Substitutions in a nanobody directed at a ribosomal subunit interface protein

The target was a ribosomal subunit interface protein from the Parcubacteria group, or possibly one domain of it. The site lay mostly on helices, where exposed aromatic side chains sat beside an acidic stretch, with polar loops at the edge.

Target sequence: MKFIIRSSDVKISEDLKDYTEKRIAKLEKFLENVDPDLIEVLVEFARVVGGQKQGEIFEAHINLKIPGKFFRSEVKNENLFSLIDDAKEELEEEIRKFKTKKETLFRRGARSIKKLYGISPLARFRKNK

Starting nanobody sequence: EVQLVESGGGLVQPGGSLRLSCTTSTSDLSLYLMGWYRQAPGKQRELVASILRNGAILYADSMKGRFTISRDNARNTVFLEMNNLTTEDTAVYYCNAQRRIRRGYYDSYWGQGTQVTVSS

Co-folded model of the target and the binder:
Amino acid sequence: MKFIIRSSDVKISEDLKDYTEKRIAKLEKFLENVDPDLIEVLVEFARVVGGQKQGEIFEAHINLKIPGKFFRSEVKNENLFSLIDDAKEELEEEIRKFKTKKETLFRRGARSIKKLYGISPLARFRKNK
Amino acid sequence: EVQLVESGGGLVQPGGSLRLSCTTSTSDLSLYLMGWYRQAPGKQRELVASILRNGAILYADSMKGRFTISRDNARNTVFLEMNNLTTEDTAVYYCNAQRRIRRGYYDSYWGQGTQVTVSS
Repeated sequence: MKFIIRSSDVKISEDLKDYTEKRIAKLEKFLENVDPDLIEVLVEFARVVGGQKQGEIFEAHINLKIPGKFFRSEVKNENLFSLIDDAKEELEEEIRKFKTKKETLFRRGARSIKKLYGISPLARFRKNK
Repeated sequence: EVQLVESGGGLVQPGGSLRLSCTTSTSDLSLYLMGWYRQAPGKQRELVASILRNGAILYADSMKGRFTISRDNARNTVFLEMNNLTTEDTAVYYCNAQRRIRRGYYDSYWGQGTQVTVSS
């Protein structure tokens, strides 16, 4: 699993970076048919616009890419350190939904599963941008 | 509803130590994300340290090595042990508890705070 962890307005401590990598790497067990070297993760931390004074709100945007698919999580919390576990939970749910959809399509016809895997990550990425 | 009461603040000289306590009204502290925050006069409240629900502990960079967060689940209490204090550590210290209700929604509870003053 390859990581890019960045922010323009939040200091990312070594603790937060290490924790992020360790926690998101746990998602590999739900992607057992994917070579881990083909899994790419972009993590972006930011402050919520307009929340700069009292009660600052932080957000994390996480994109996890595999061949033919990507998964996205967007989470917010007052506590910067909580964001990764919340995001992991959301990504895990999205991965489970994808696997269930793949299993359903396989039972109806093998051609549908090929379409799910054959969709270009760039095509999906551009549509989500 | 969770009530939080901080204690252990006070006046201390530079280089000194204090131990803060946060007593909670919850019957199960392990259900909560616990954090210590501080706010100096004229500054934004900042996160100092957290114990996540899975037991992981994270510190802000400037506190690492000087501060220790811990919890006692049997007493429903969270601690912040502060060592080698400087005048920049002068602030009101707040305990916070969070519990996720559902995706995107949290209950968040704050204590009233305890004053820490580092002065020679």

Residues were numbered sequentially along each chain, not by an antibody scheme. Nothing was measured in the laboratory: structures and outcomes alike were computed predictions. Each round altered the parent, meaning the best design so far, and was judged against it.

The first round made Y59L in CDR2, where the binder's Tyr59 only grazed the target's Ser13, Asp15 and Phe81. The variant came out far behind in the prediction. It could not be placed reliably on the target, so the tyrosine may have mattered more for the nanobody's own structure than for direct contact.

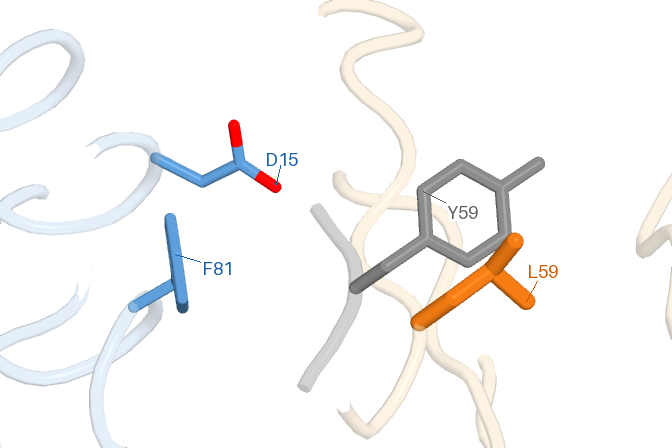
Y59L near target Asp15 and Phe81, with the old side chain gray, the new one orange and target residues blue. Dashes in these pictures mark polar contacts in a single prediction; only those that persist from model to model count as bonds in the text.

Round 2 introduced L52M at a CDR2 leucine that lay against the target's Tyr19 and Phe81. This design was predicted to bind more tightly and became the parent. Met52 kept both aromatic partners, while the binder's Arg100 gained packing on target Glu89 and its Arg103 lost a salt bridge to target Glu93. The flexible, unbranched methionine perhaps fitted the rings better.

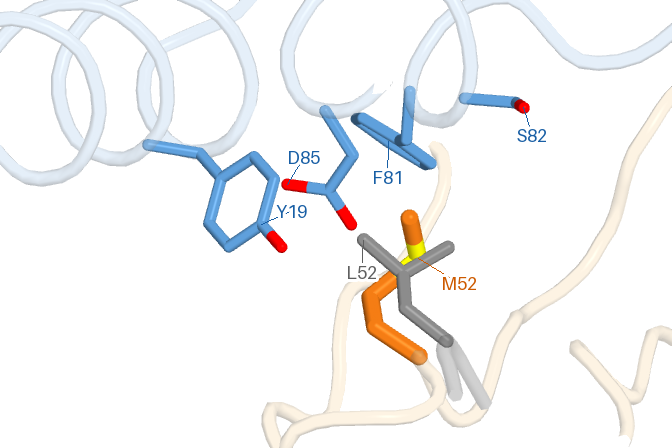
L52M with target Tyr19, Phe81, Ser82 and Asp85.

In round 3, S50R replaced a CDR2 serine that was hydrogen-bonded to Asn79 in a target loop. By the model, the variant was much less likely to bind. No dependable arrangement of the complex emerged, probably because arginine was too large for the space around the serine.

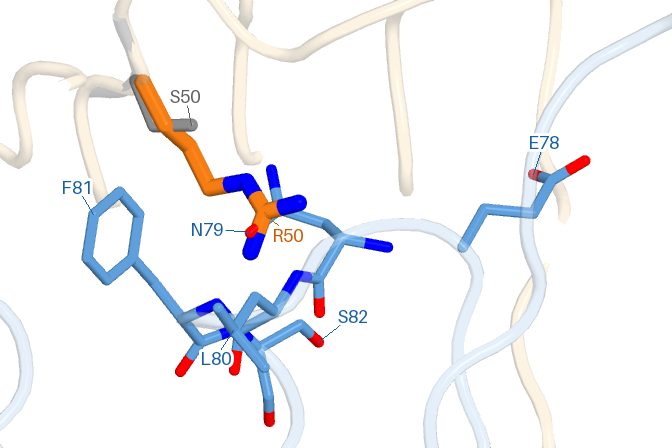
S50R laid onto the earlier design's pose, with target Glu78, Asn79 and Phe81.

Round 4 tested L33T in CDR1, where the leucine rested on the target's Asn79 and Ser82. The substitution was expected to help and was carried forward. Thr33 hardly reached those residues, but target Ser82 now packed against the binder's Met52 and hydrogen-bonded to its Gln98. A smaller side chain may have let these neighbours settle closer.

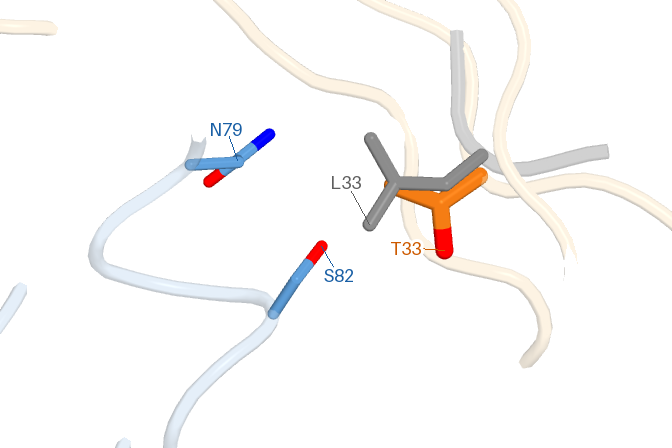
L33T beside target Asn79 and Ser82.

Round 5 combined N96Y+Y106W in CDR3. Asn96 had only brushed target Glu78, while Tyr106 packed against target Asn77 and hydrogen-bonded to the Glu78 backbone. The pair came out behind in the prediction. Both new rings packed against and hydrogen-bonded to Glu78, and Trp106 also reached target Ile57, Lys76 and Asn77, but the binder's Arg103 lost its salt bridge to target Glu94. The added bulk may have displaced the loop, although neither substitution could be blamed alone.

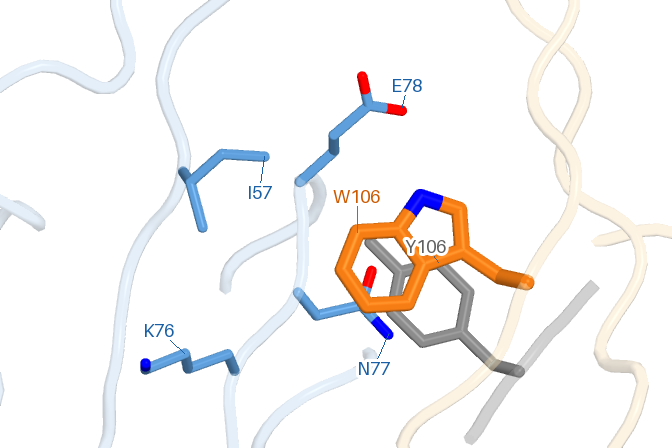
Y106W with target Ile57, Lys76, Asn77 and Glu78.

In round 6, M52L restored leucine where the binder's methionine touched target Tyr19, Phe81 and Ser82. The reversion was predicted to destabilize the complex. Leucine held the aromatic contacts but not Ser82, which also lost its hydrogen bond to the binder's Gln98. This suggested that methionine's longer reach was useful.

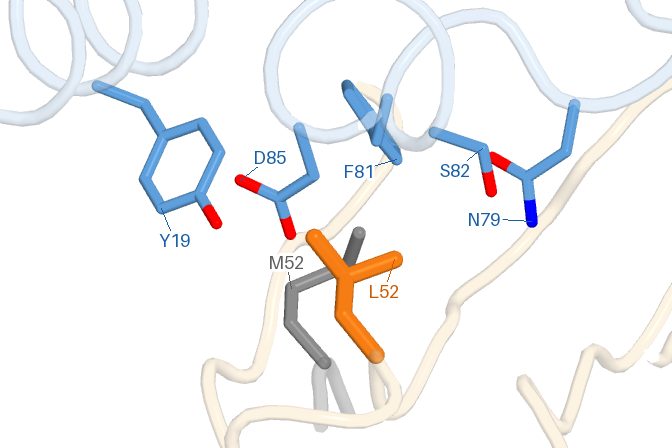
M52L with target Tyr19, Phe81 and Ser82.

Round 7 made L58F+Y106N. Leu58 in CDR2 lay against target Asp15, Tyr19 and Phe81, and Tyr106 in CDR3 against target Asn77 and the Glu78 backbone. The variant came out ahead in the prediction, and both substitutions passed into the parent. Phe58 kept the leucine's partners, and Asn106 hydrogen-bonded to target Asp86. The binder's Arg45 gained a backbone hydrogen bond with target Gln54 and a salt bridge with Glu78, and its Arg100 paired with target Glu90, while its Gln44, Leu47 and Tyr59 lost contacts. Aromatic packing and the new polar bonds were both plausible causes, and the credit could not be divided.

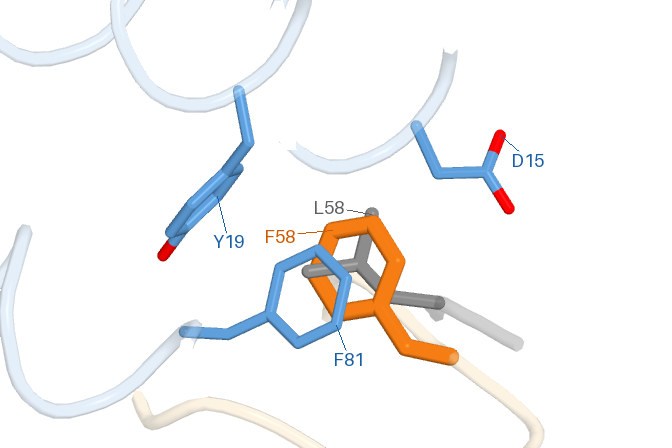
L58F with target Asp15, Tyr19 and Phe81.

In round 8, Q98W+N106L replaced CDR3 amides that were hydrogen-bonded to target Asn77 and Asp86, respectively. The model rated this variant far less likely to bind and gave it no trustworthy placement. Hydrophobic groups probably suited this polar surface poorly, though either substitution might have been responsible.

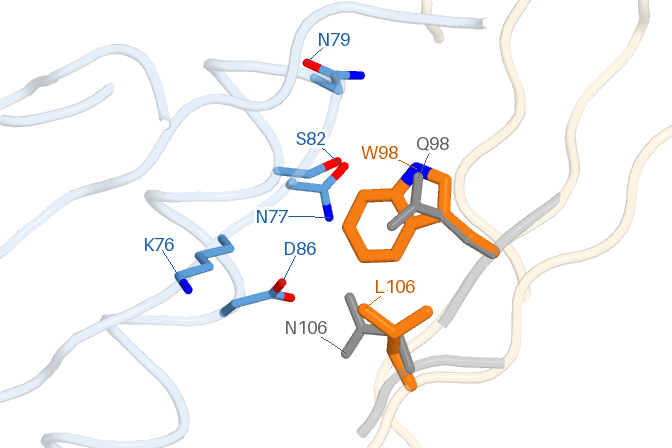
Q98W+N106L laid onto the earlier design's pose, with target Asn77, Ser82 and Asp86.

Round 9 applied F58T to the binder's ring that covered target Asp15, Tyr19 and Phe81. Weaker binding was predicted. Of those partners Thr58 retained only Phe81, and it seemed too short to span the patch. The binder's Asp61 also came near target Asp15, a possible source of repulsion.

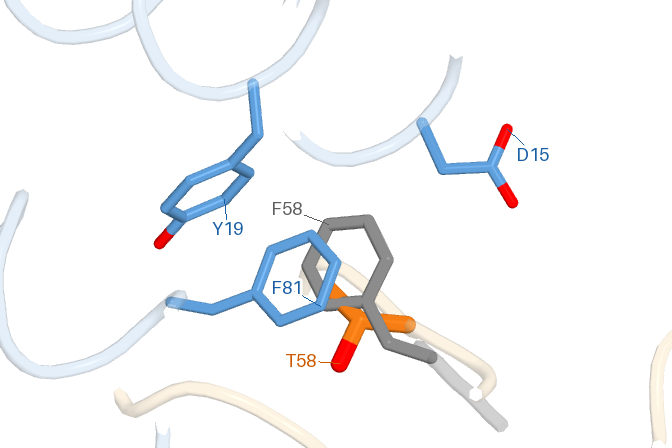
F58T with target Asp15, Tyr19 and Phe81.

Round 10 made M52L in the parent that now carried Phe58 and Asn106, where Met52 still met target Tyr19, Phe81 and Ser82. Here the substitution was expected to hurt greatly. Leucine again lost Ser82, consistent with a need for reach, but the contacts did not explain the larger penalty.

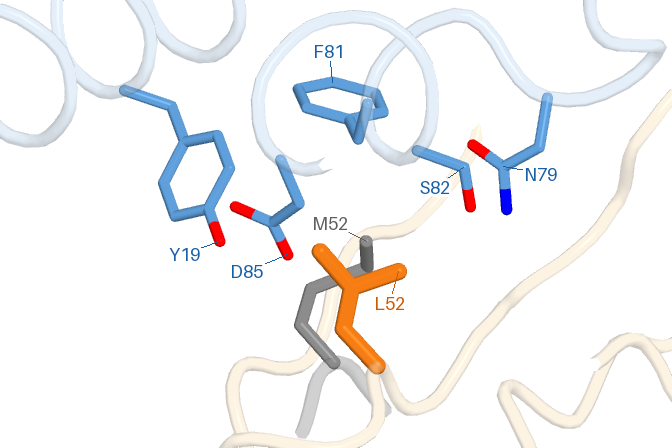
M52L among target Tyr19, Asn79, Phe81, Ser82 and Asp85.

In round 11, F58W+N106L changed both the binder's ring on target Asp15, Tyr19 and Phe81 and its amide bonded to target Asp86. The design fell far behind in the prediction. Trp58 kept the same partners, whereas Leu106 lost the hydrogen bond and merely skimmed target Asn77. The binder's Met52 came away from target Tyr19 and Ser82, and its Arg45 lost the backbone bond to target Gln54. Crowding by tryptophan, loss of the amide, or both could have accounted for this.

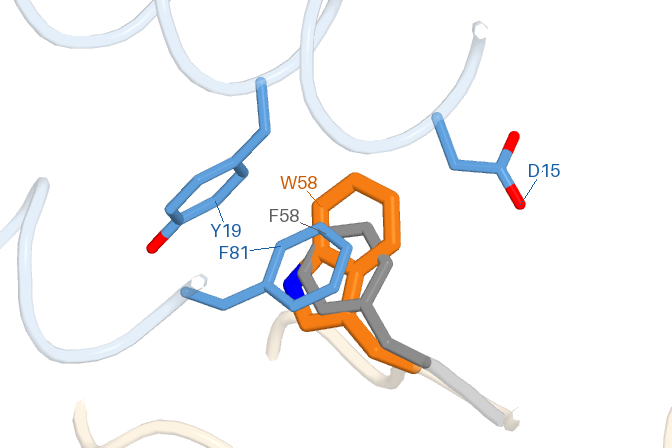
F58W with target Asp15, Tyr19 and Phe81.

Round 12 introduced R103D at a CDR3 arginine that formed salt bridges with the target's helical Glu90 and Glu94. The variant was predicted to bind more weakly. Asp103 made only marginal contact with Glu90, and its negative charge was presumably unwelcome beside an acidic helix.

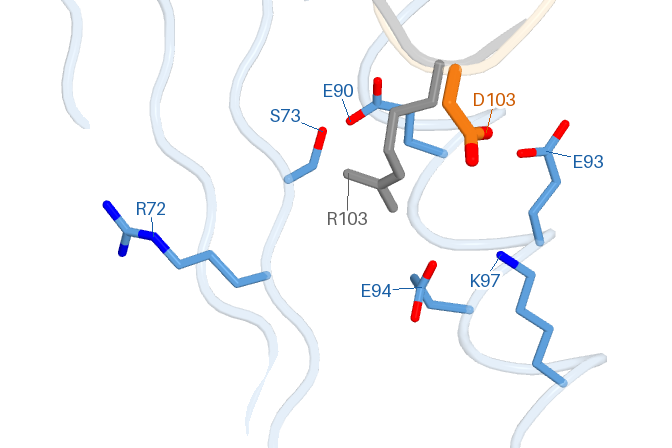
R103D with target Glu90, Glu93, Glu94 and Lys97.

In round 13, S50N put an amide in place of the binder's hydroxyl bonded to target Asn79. This was expected to hurt. Asn50 still hydrogen-bonded to Asn79, but the binder's Ala56 lost its packing on target Tyr19. Together with the arginine result, this pointed to limited room at position 50.

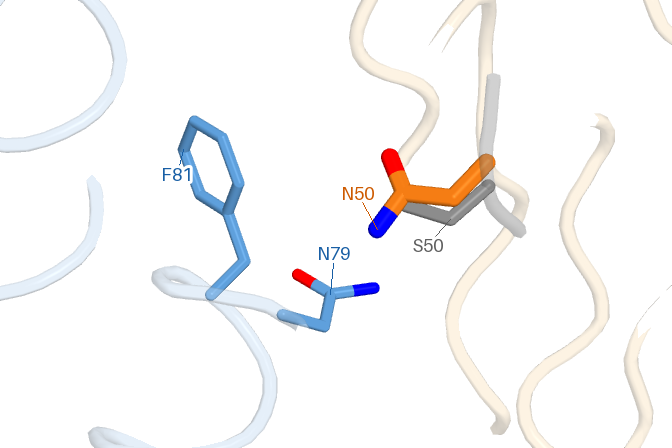
S50N beside target Asn79 and Phe81.

Round 14 tested F58Y, adding a hydroxyl to the binder's ring over target Asp15, Tyr19 and Phe81. The change was predicted to destabilize the complex severely. Tyr58 touched the same residues, but binder Ala56 left target Tyr19 and binder Arg100 lost its salt bridge to target Glu90. The hydroxyl may have been hard to accommodate, although these contact changes were modest for so large an effect.

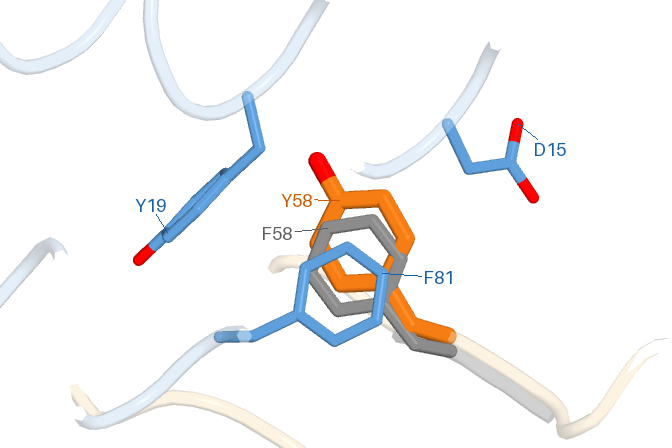
F58Y with target Asp15, Tyr19 and Phe81.

In round 15, R103E exchanged the CDR3 arginine paired with target Glu90 and Glu94 for glutamate. The model judged the variant less likely to bind. Glu103 scarcely reached target Glu93, and the binder's Met52 lost contact with target Tyr19. Both acidic replacements had fared similarly, which implicated charge more than length.

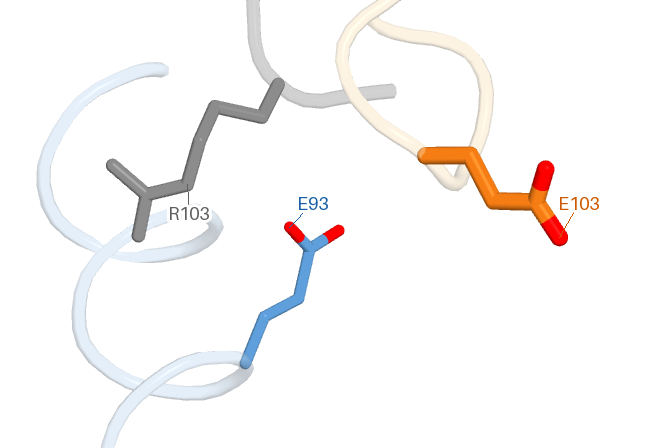
R103E near target Glu93, with the old binder laid onto the new pose.

Round 16 made R100H in CDR3, where arginine packed against target Asp86 and Glu89 and formed salt bridges with Glu89, Glu90 and Glu93. The variant came out about level in the prediction, and the parent was retained. His100 lay against Asp86, Glu89 and Glu90 and hydrogen-bonded to Glu90, which may have compensated for the missing salt bridges.

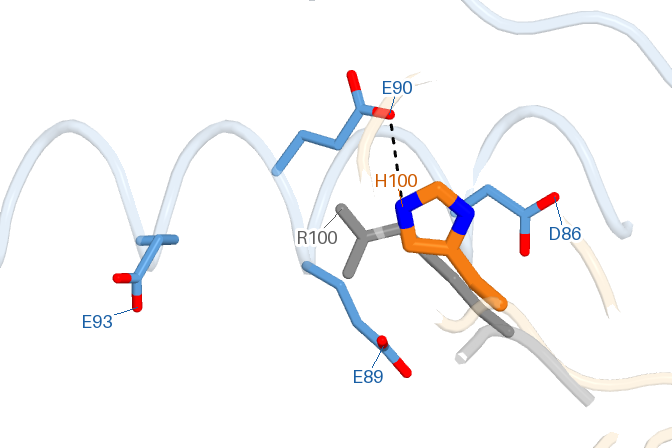
R100H with target Asp86, Glu89, Glu90 and Glu93.

In round 17, F58D placed aspartate where the binder's phenylalanine met target Asp15, Tyr19 and Phe81. Binding became far less likely, by the model, and no reliable complex was obtained. The likely reasons were lost aromatic packing and a negative charge next to Asp15.

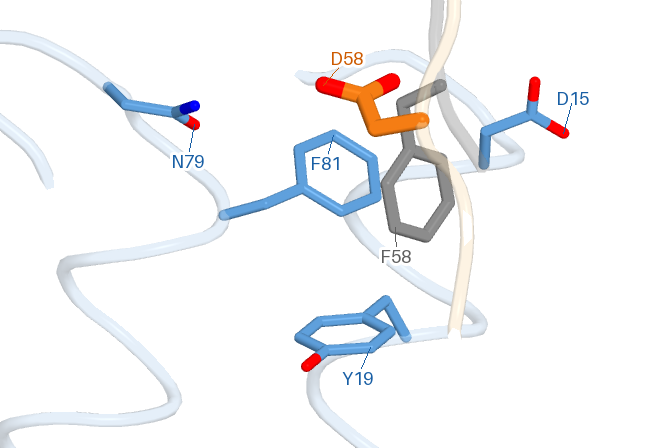
F58D with target Asp15, Tyr19, Asn79 and Phe81.

Round 18 restored the original CDR2 leucines with M52L+F58L. Met52 and Phe58 had shared target Tyr19 and Phe81, and also reached Ser82 and Asp15, respectively. The variant was predicted to bind much more weakly. The leucines kept only the aromatic partners, and binder Arg100 lost its salt bridge to target Glu93. Poorer coverage of the patch was a plausible cause, but M52L alone had already carried a large penalty, so the share due to F58L was unclear.

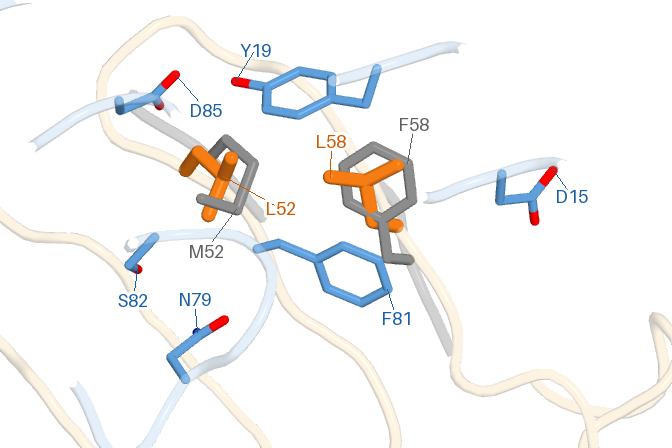
M52L+F58L with target Asp15, Tyr19, Phe81 and Ser82.

The best design overall was that of round 7, carrying L33T+L52M+L58F+Y106N. It came out far ahead of the starting nanobody in the prediction, and its interface was modelled with confidence.

Final nanobody sequence: EVQLVESGGGLVQPGGSLRLSCTTSTSDLSLYTMGWYRQAPGKQRELVASIMRNGAIFYADSMKGRFTISRDNARNTVFLEMNNLTTEDTAVYYCNAQRRIRRGYNDSYWGQGTQVTVSS

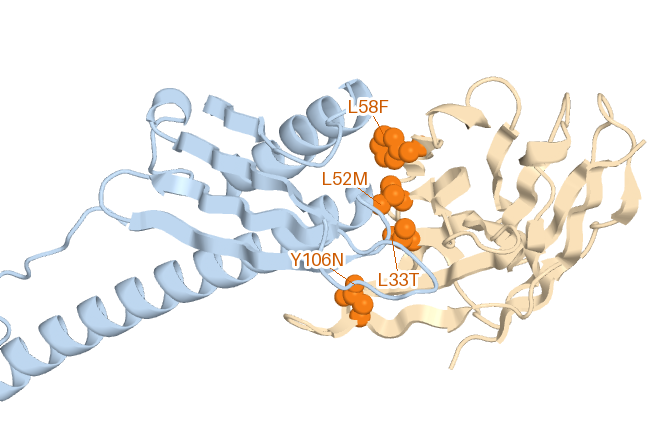
The whole final complex, with the target pale blue, the binder pale orange and the side chains that differ from the start as orange spheres.

Against this target, the predictions favored a binder whose CDR2 covered the target's Tyr19 and Phe81 with closely fitting nonpolar side chains: methionine rather than leucine at 52, and phenylalanine at 58, with Ala56 alongside. Near the target's Asn79 and Ser82 they favored small polar residues, serine at 50 and threonine at 33. Along the acidic helix they favored arginine over acidic residues at 103, while 100 accepted arginine or histidine. The best design also used Gln98 and Asn106 to hydrogen-bond to target Asn77 and Asp86, although neither position was varied alone. Its Arg45, Arg53, Asp61 and Lys64 supplied further salt bridges whose value went untested.

The predictions disfavored threonine, tyrosine or aspartate at binder position 58, larger side chains at 50, negative charge at 103 and leucine in place of Tyr59. Paired substitutions that brought bulky aromatics to 96 and 106, or tryptophan to 58 or 98 together with leucine at 106, were also disfavored, even where they added contacts.